Fitting a nanobody to the helices of a DUF2089 protein

How does a binder grip a surface where acids, bases and greasy side chains sit close together? Covering a hydrophobic patch there can also strip water from a charge, which then needs a new partner. That is the problem posed by this largely helical site on a bacterial DUF2089 domain-containing protein. All structures and binding outcomes here are computed, and none is measured.

The target: MDWFYELDEEDRNFIKQFVLSSGSLRELAKIYGISYPTVRLRLDRLIEKIKLRDKDAKNQFEVKMMQMVIDEKIDLETAKNIISLHREDKKND

The starting nanobody: DVQLQESGGGLVQAGGSLRLSCAASGSFSSFFYAGWWRQAPGKEREFVARIDLLEDTTLADSVKGRFTISIDSAENTLALQMNRLKPEDTAVYYCFAKGLNGYWGQGTQVTVSS

In silico complex, binder last:
């Protein structure tokens, strides 16, 4: 769950409080004394941060492995095997 | 853990201008609002200005028309432009950011001489 640990602490705490409020932005607005449109924008920006980080995390390992093949540090078959093992490790956690 | 650091304070003559800046270790987009409070010697800390994520601003009556608050998203800084400064504006100015928690800076001294 690499995207989660790449968020800052305020973002992670916001996810927690959002879940504890059963997804109610109206309840979060009341608890923190913040207008509903402000809480809504806060959530929307968090969603975009998660999308970016989740997409980047999926791609960066494989990009590094293929760069090593291009640099002739490893052969292609070895890179494919490592990528396969990495994908399986992320699935089974 | 969020850290806030103010800069831009100093000594200025009445009628002059100063621009305060506040840098954060985290993104200002992670807060509901951010702003400036000030504390003069022997007085309680008082509200000066705030700006929320919608860029809606609120200023204290004593500074309306003279101070402007803004966020520079590219630089990730909160700014307070202070014009037509008066000796009554002399105080330590504190940056504040409110997410689920509240965070204060250490303050920067502003002194306005007549």
């Amino acid at each position: 769950m690499d995207w989660f640990y790449e968020l800052d602490e305020e973002d992670r705490n916001f996810i927690k409080q959002f879940v504890l409020s059963s997804g109610s932005l109206r309840e979060l607005a009341k608890i923190y004394g913040i207008s509903y449109p402000t809480v809504r924008l806060r959530l929307d920006r968090l969603i975009e941060k998660i999308k970016l980080r989740d997409k980047d995390a999926k791609n960066q390992f494989e990009v590094k492995m293929m760069q090593m093949v291009i640099d002739e540090k490893i052969d292609l078959e070895t890179a494919k095997n490592i990528i396969s093992l990495h994908r399986e490790d992320k699935k089974n956690d | 853990d969020v850290q806030l650091q103010e800069s831009g304070g100093g000594l200025v003559q009445a009628g002059g201008s100063l621009r305060l800046s506040c840098a954060a270790s985290g993104s200002f987009s992670s807060f509901f609002y951010a702003g400036w409070w000030r504390q003069a010697p022997g007085k309680e800390r008082e509200f000066v200005a705030r700006i929320d994520l919608l860029e809606d601003t609120t200023l204290a009556d004593s500074v309306k028309g003279r101070f402007t608050i803004s966020i520079d998203s590219a630089e990730n800084t909160l700014a307070l432009q202070m014009n037509r400064l008066k000796p009554e504006d002399t105080a330590v100015y504190y940056c504040f950011a409110k997410g689920l928690n509240g965070y204060w800076g250490q303050g920067t001294q502003v002194t306005v001489s007549s």

Numbering runs sequentially along each chain, not by an antibody scheme. Swaps are always in the binder, and each variant is built from the current lead, the best design so far.

1. Is the variant with arginine in place of Gly99 and proline in place of Leu100 predicted to bind worse than the starting design? Yes, worse, and with no reliable pose. In CDR3, Gly99 grazes the target's Glu10, while Leu100 hydrogen-bonds to it through the backbone and packs against the target's Asn13, Phe14, Gln17 and Tyr32. Proline lacks a backbone NH and arginine adds bulk, so either could be responsible.

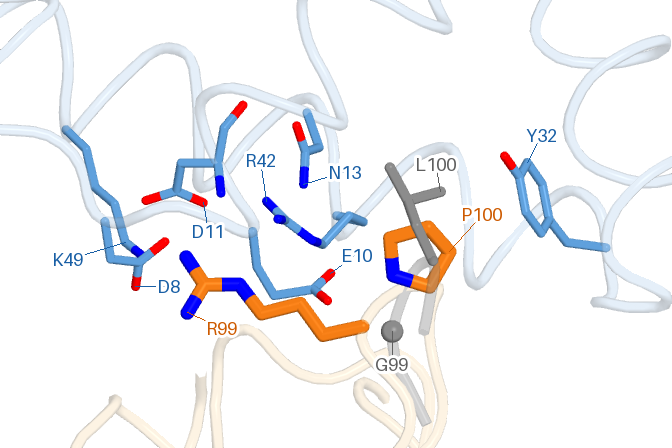
Pro100 and Arg99, laid onto the earlier pose near the target's Glu10, Asn13 and Tyr32, with old side chains gray, new ones orange and target residues blue. Dashes in these pictures mark polar contacts in a single prediction; some don't hold up in repeat predictions, and the text doesn't count them.

2. Are threonine in place of Ser27 and proline in place of Ser29 a favourable change? No, the prediction is unfavourable, with no trustworthy pose. In CDR1, Ser27 only brushes the target, but Ser29 hydrogen-bonds to the target's Lys49. Proline removes that hydroxyl and may distort the loop.

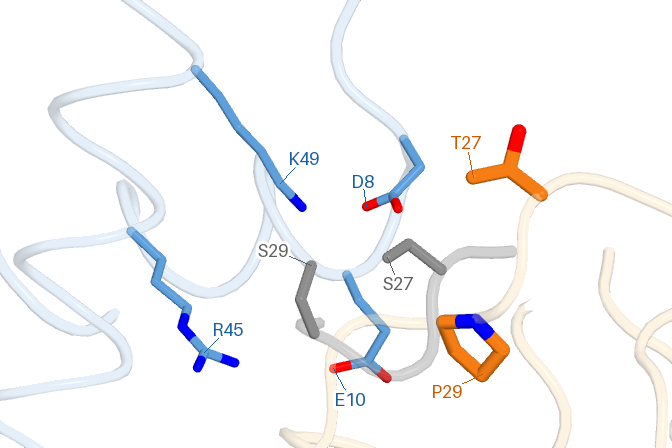
Pro29 and Thr27, laid onto the earlier pose near the target's Asp8, Arg45 and Lys49.

3. Do serine in place of Ala34 and glycine in place of Leu54 reduce predicted affinity? No, they raise it, and this becomes the current lead. Position 34 makes no steady contact either way. In CDR2, Gly54 gives up leucine's packing on the target's Pro37 and Leu41, while neighbouring Leu53 gains a backbone hydrogen bond to the target's Arg45. Perhaps the loop settles more easily, although the binder's Asp1 and Leu100 lose contacts and neither swap is tested alone.

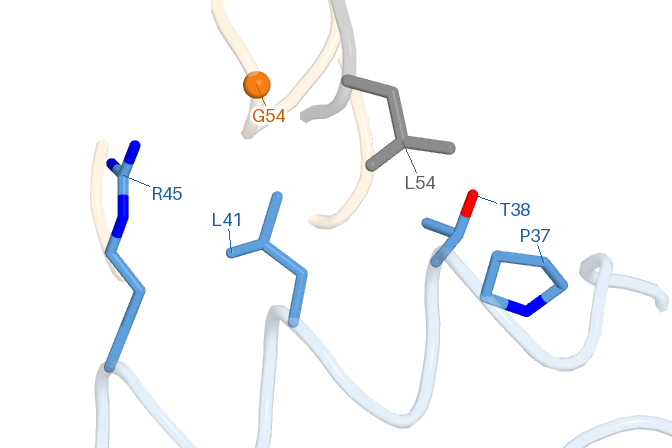
Glycine in place of Leu54, beside the target's Pro37, Leu41 and Arg45.

4. With methionine in place of Ser29, tyrosine in place of Leu100 and glutamine in place of Tyr103, is modelled binding worse? Yes, far worse, and the pose is uncertain. The original residues hydrogen-bond to the target's Lys49 (from Ser29) and Glu10 (from the other two), so several anchors are disturbed together.

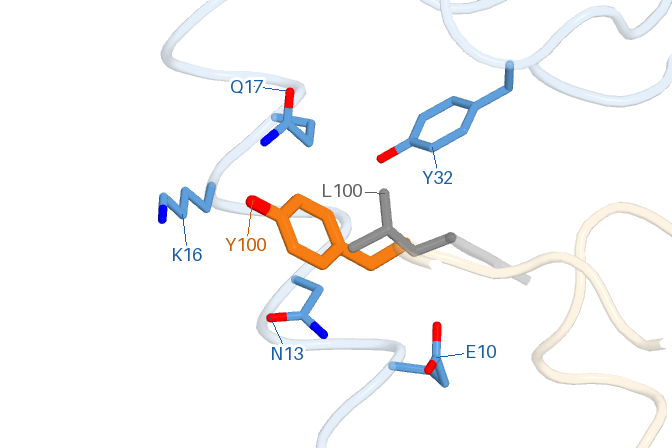
Tyrosine in place of Leu100, with the target's Glu10, Asn13, Gln17 and Tyr32.

5. Would threonine in place of Ser30, tyrosine in place of Phe32 and glutamate in place of Tyr33 be favourable? No, strongly unfavourable in the prediction, which finds no dependable pose. Ser30 hydrogen-bonds to the target's Asp8, Asp11, Arg42 and Lys49. The binder's Phe32 nestles among the target's Phe14, Tyr32, Ile34, Thr38, Val39 and Arg42, and the binder's Tyr33 also covers Ile34. An added hydroxyl and charge may suit this greasy patch poorly.

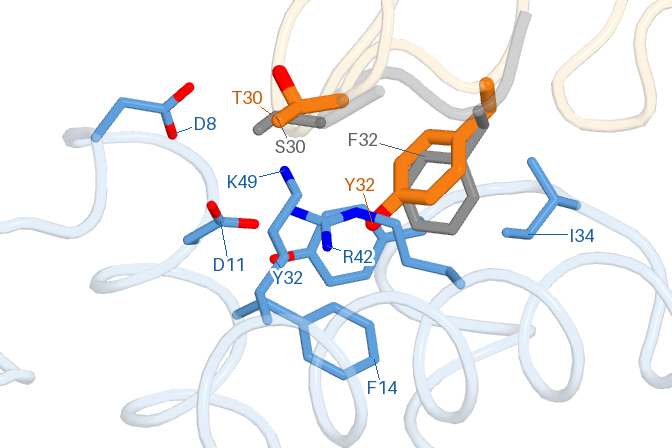
The binder's Tyr32 and Thr30, with the target's Asp8, Phe14, Ile34 and Arg42.

6. Do tyrosine in place of Ser29, lysine in place of Gly99 and histidine in place of Leu100 lower computed affinity? Yes, sharply, leaving no convincing pose. Small residues beside the target's Lys49 and Glu10 become large, and the leucine against the target's Tyr32 becomes a polar ring. Crowding is plausible, but the swaps cannot be separated.

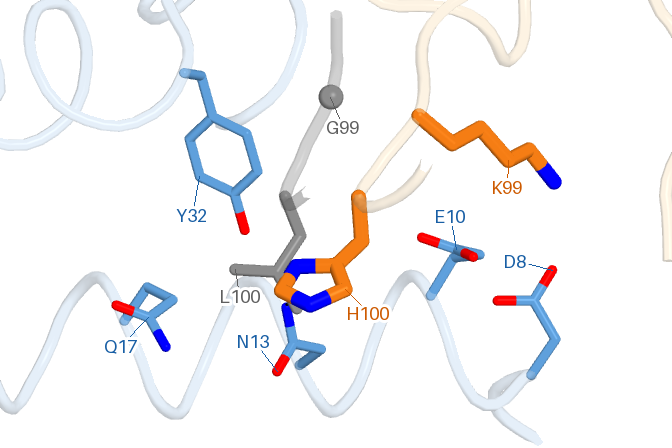
His100 and Lys99, with the target's Glu10, Asn13 and Tyr32.

7. Is the variant with alanine in place of Gly26, tryptophan in place of Leu53 and isoleucine in place of Leu100 expected to bind worse? Yes, worse. Ala26 stays peripheral, and Ile100 keeps its predecessor's contacts while adding the target's Asn13. Trp53 rests on the target's Arg45 but loses leucine's backbone bond there and its packing on Leu41 and Arg42, making it the likeliest cause.

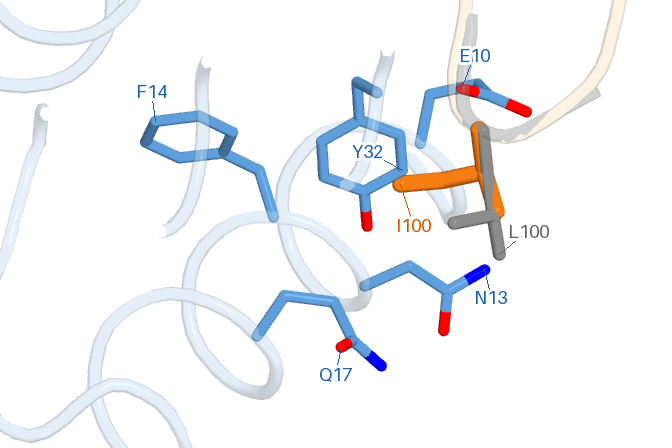
Isoleucine in place of Leu100, with the target's Glu10, Asn13 and Tyr32.

8. Is valine in place of Leu100 favourable? Yes, the prediction favours it, and it becomes the current lead. Valine keeps the backbone bond to the target's Glu10 and packs on Asn13, Phe14 and Gln17 instead of Tyr32. The binder's Asn101 gains a backbone bond to Glu10, although Ser27 and Ser30 shed some contacts. A compact side chain, branched close to the backbone, may seat CDR3 better against this helix.

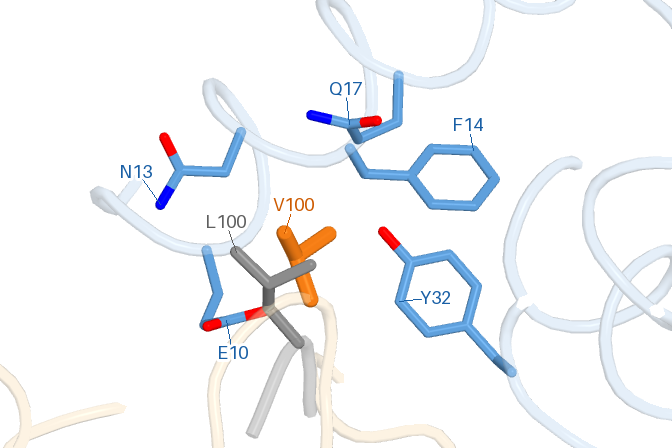
Valine in place of Leu100, with the target's Glu10, Asn13, Phe14 and Gln17.

9. Do arginine in place of Ser27, glycine in place of Ser30 and phenylalanine in place of Tyr103 cut predicted affinity? Yes, they reduce it. Arg27 forms a salt bridge with the target's Glu72, and other new bonds appear. However, Gly30 loses serine's bonds to the target's Asp8 and Lys49, and Phe103 cannot hydrogen-bond to Glu10. The gains apparently fail to repay those losses.

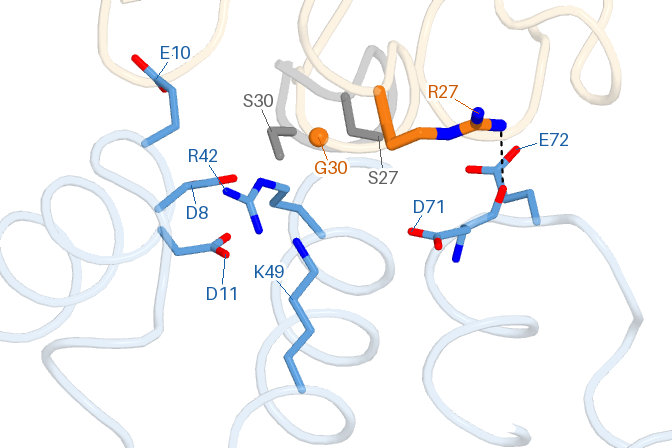
Gly30 and Arg27, with the target's Asp8, Lys49, Asp71 and Glu72.

10. Is the variant with lysine in place of Gly99 modelled as worse than the current lead? Yes, far worse, with no settled pose. Gly99 skims the target's Glu10 and Tyr32, so a positive charge might seem welcome. Probably the loop needs glycine's small size or backbone freedom more.

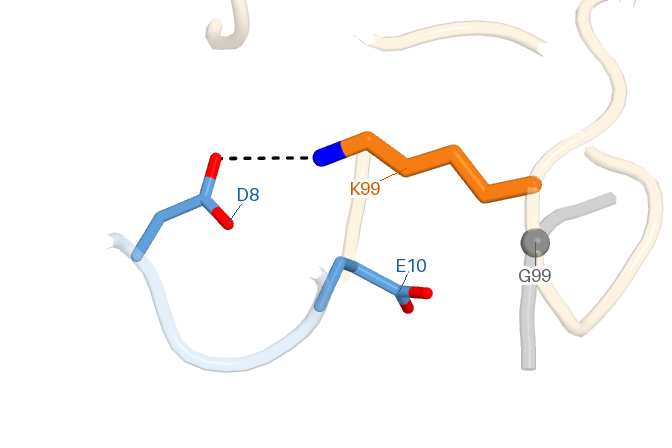
Lysine in place of Gly99, near the target's Asp8 and Glu10.

11. Are isoleucine in place of Arg50 and glycine in place of Tyr103 favourable? No, they are computed to be very unfavourable, and no reliable pose emerges. Arg50 in CDR2 only grazes the target's Gly33 and Ile34. Tyr103 both packs against and hydrogen-bonds to the target's Glu10, which a glycine cannot reproduce, though either swap could matter.

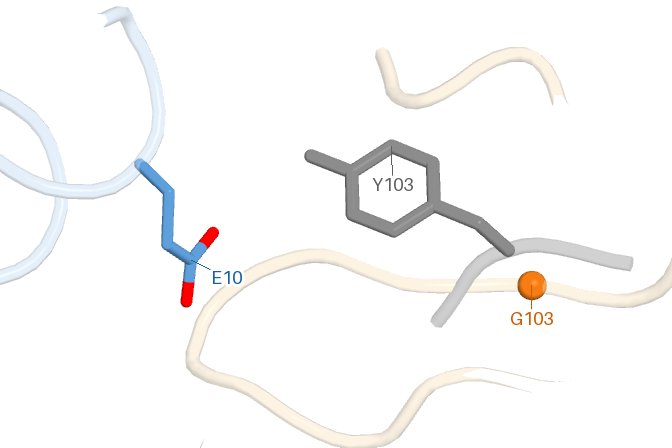
Glycine in place of Tyr103, beside the target's Glu10.

12. Does tyrosine in place of Gly54 reduce expected affinity? Yes, greatly. The ring packs on the target's Pro37 and Leu41 and hydrogen-bonds to the Pro37 backbone, but the binder's Asn101 loses its backbone bond to the target's Glu10. Bulk at this edge may shift the binder at CDR3's expense, consistent with the earlier gain when leucine was removed.

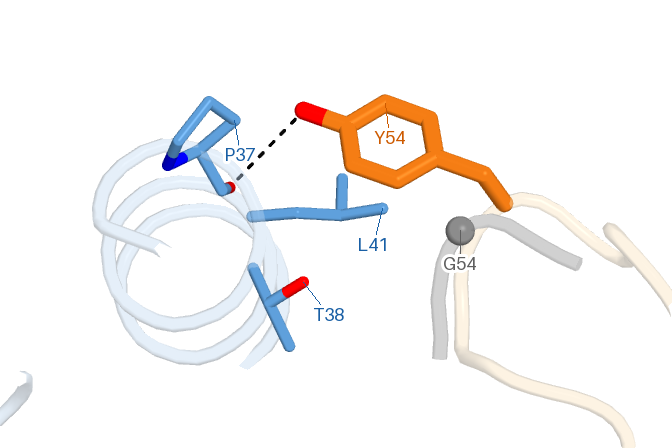
Tyrosine in place of Gly54, with the target's Pro37, Thr38 and Leu41.

13. Is the variant with tryptophan in place of Arg50 predicted to bind worse? Yes, far worse. Arginine's faint touch on the target's Gly33 and Ile34 disappears, which hardly explains so large a drop. Arg50 may support the binder's own loops or contribute through its charge.

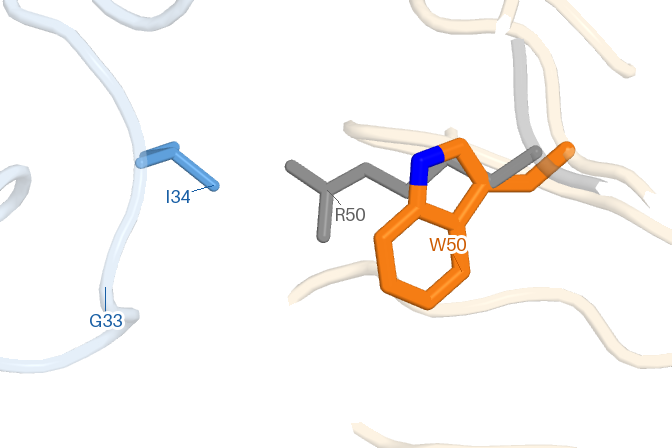
Tryptophan in place of Arg50, near the target's Gly33 and Ile34.

14. Would methionine in place of Val100 be favourable? No, it is modelled as unfavourable. It keeps valine's contacts and adds packing on the target's Glu10 and Tyr32, so the contacts alone do not explain this. A flexible, unbranched chain may cost more to hold still.

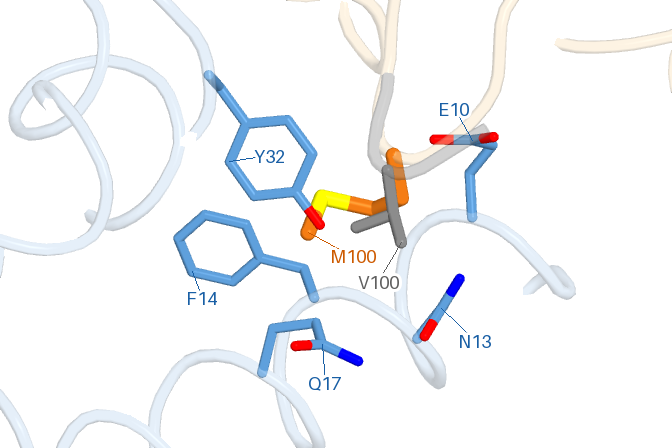
Methionine in place of Val100, with the target's Glu10, Phe14, Gln17 and Tyr32.

15. Do valine in place of Ser30, aspartate in place of Glu55 and isoleucine in place of Val100 lower predicted affinity? No, they raise it, giving a new current lead. Val30 trades hydrogen bonds to the target's Asp8 and Lys49 for packing on Asp8 and Glu10, keeping its backbone bond to Arg42. Ile100 retains valine's branching and contacts while also reaching the target's Tyr32. Position 55 makes no steady contact before or after. The credit belongs to the three swaps together.

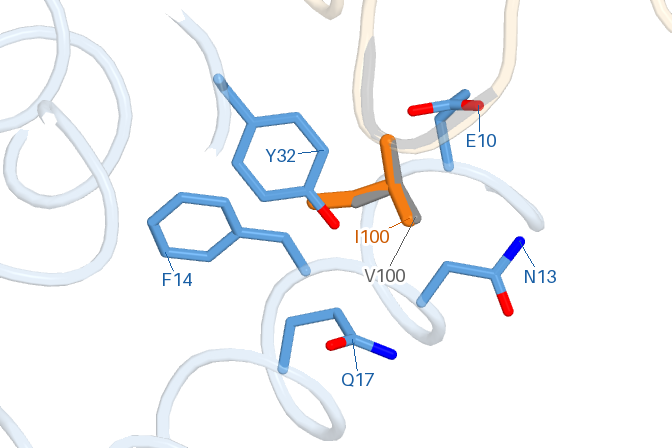
Isoleucine in place of Val100, with the target's Asn13, Phe14, Gln17 and Tyr32.

16. With histidine in place of both Arg50 and Tyr103, is computed binding worse? Yes, far worse. His103 still hydrogen-bonds to the target's Glu10 but no longer packs against it, and His50 loses arginine's slight contact with the target's Gly33. Replacing Arg50 alone has already proved costly, so His103 need not be the cause.

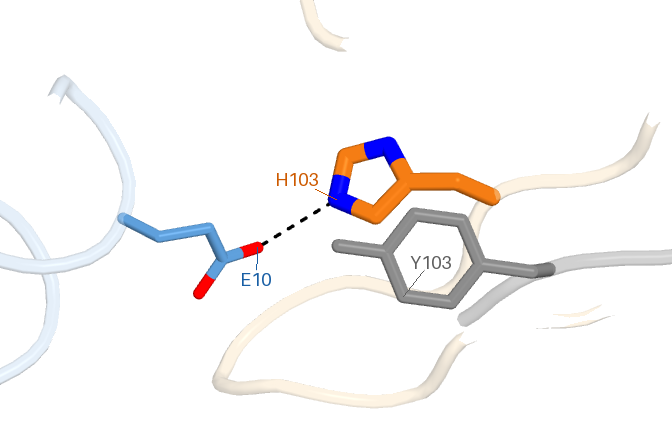
Histidine in place of Tyr103, beside the target's Glu10.

The best design overall is variant 15, which carries Val30, Ser34, Gly54, Asp55 and Ile100. It is predicted to bind far better than the start, with a confidently modelled interface.

Its sequence: DVQLQESGGGLVQAGGSLRLSCAASGSFSVFFYSGWWRQAPGKEREFVARIDLGDDTTLADSVKGRFTISIDSAENTLALQMNRLKPEDTAVYYCFAKGINGYWGQGTQVTVSS

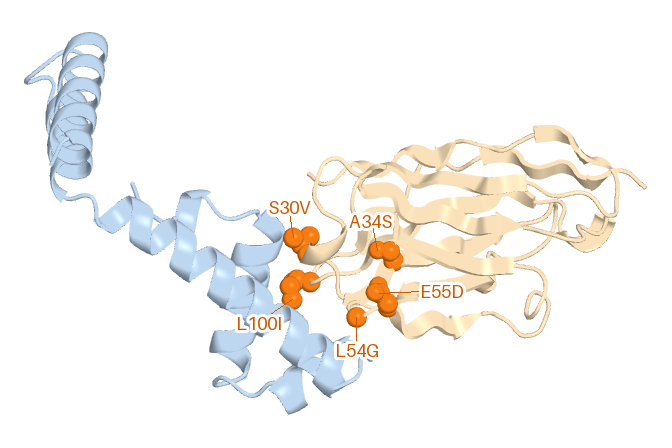
The whole complex, with the target pale blue, the binder pale orange and side chains that differ from the start as orange spheres.

What does this target want? The predictions favour a binder that surrounds the target's Glu10, with backbone hydrogen bonds from positions 100 and 101 and both the ring and hydroxyl of Tyr103. Position 100 does best with valine or isoleucine against the target's Asn13, Phe14 and Gln17. The binder's Phe32 and Tyr33 provide aromatic cover around the target's Ile34, and Leu53 lies on the target's Leu41 and Arg42, though none of these three is varied alone. Position 30 accommodates serine or valine, with its backbone bonded to the target's Arg42.

The predictions also favour keeping Gly54, Gly99 and Arg50, despite how little they touch the target. They argue against bulk at 54 or 99, methionine at 100 and, less certainly, replacing Ser29. Extra contacts alone are a poor guide here, since several variants gain them and are still predicted to bind worse.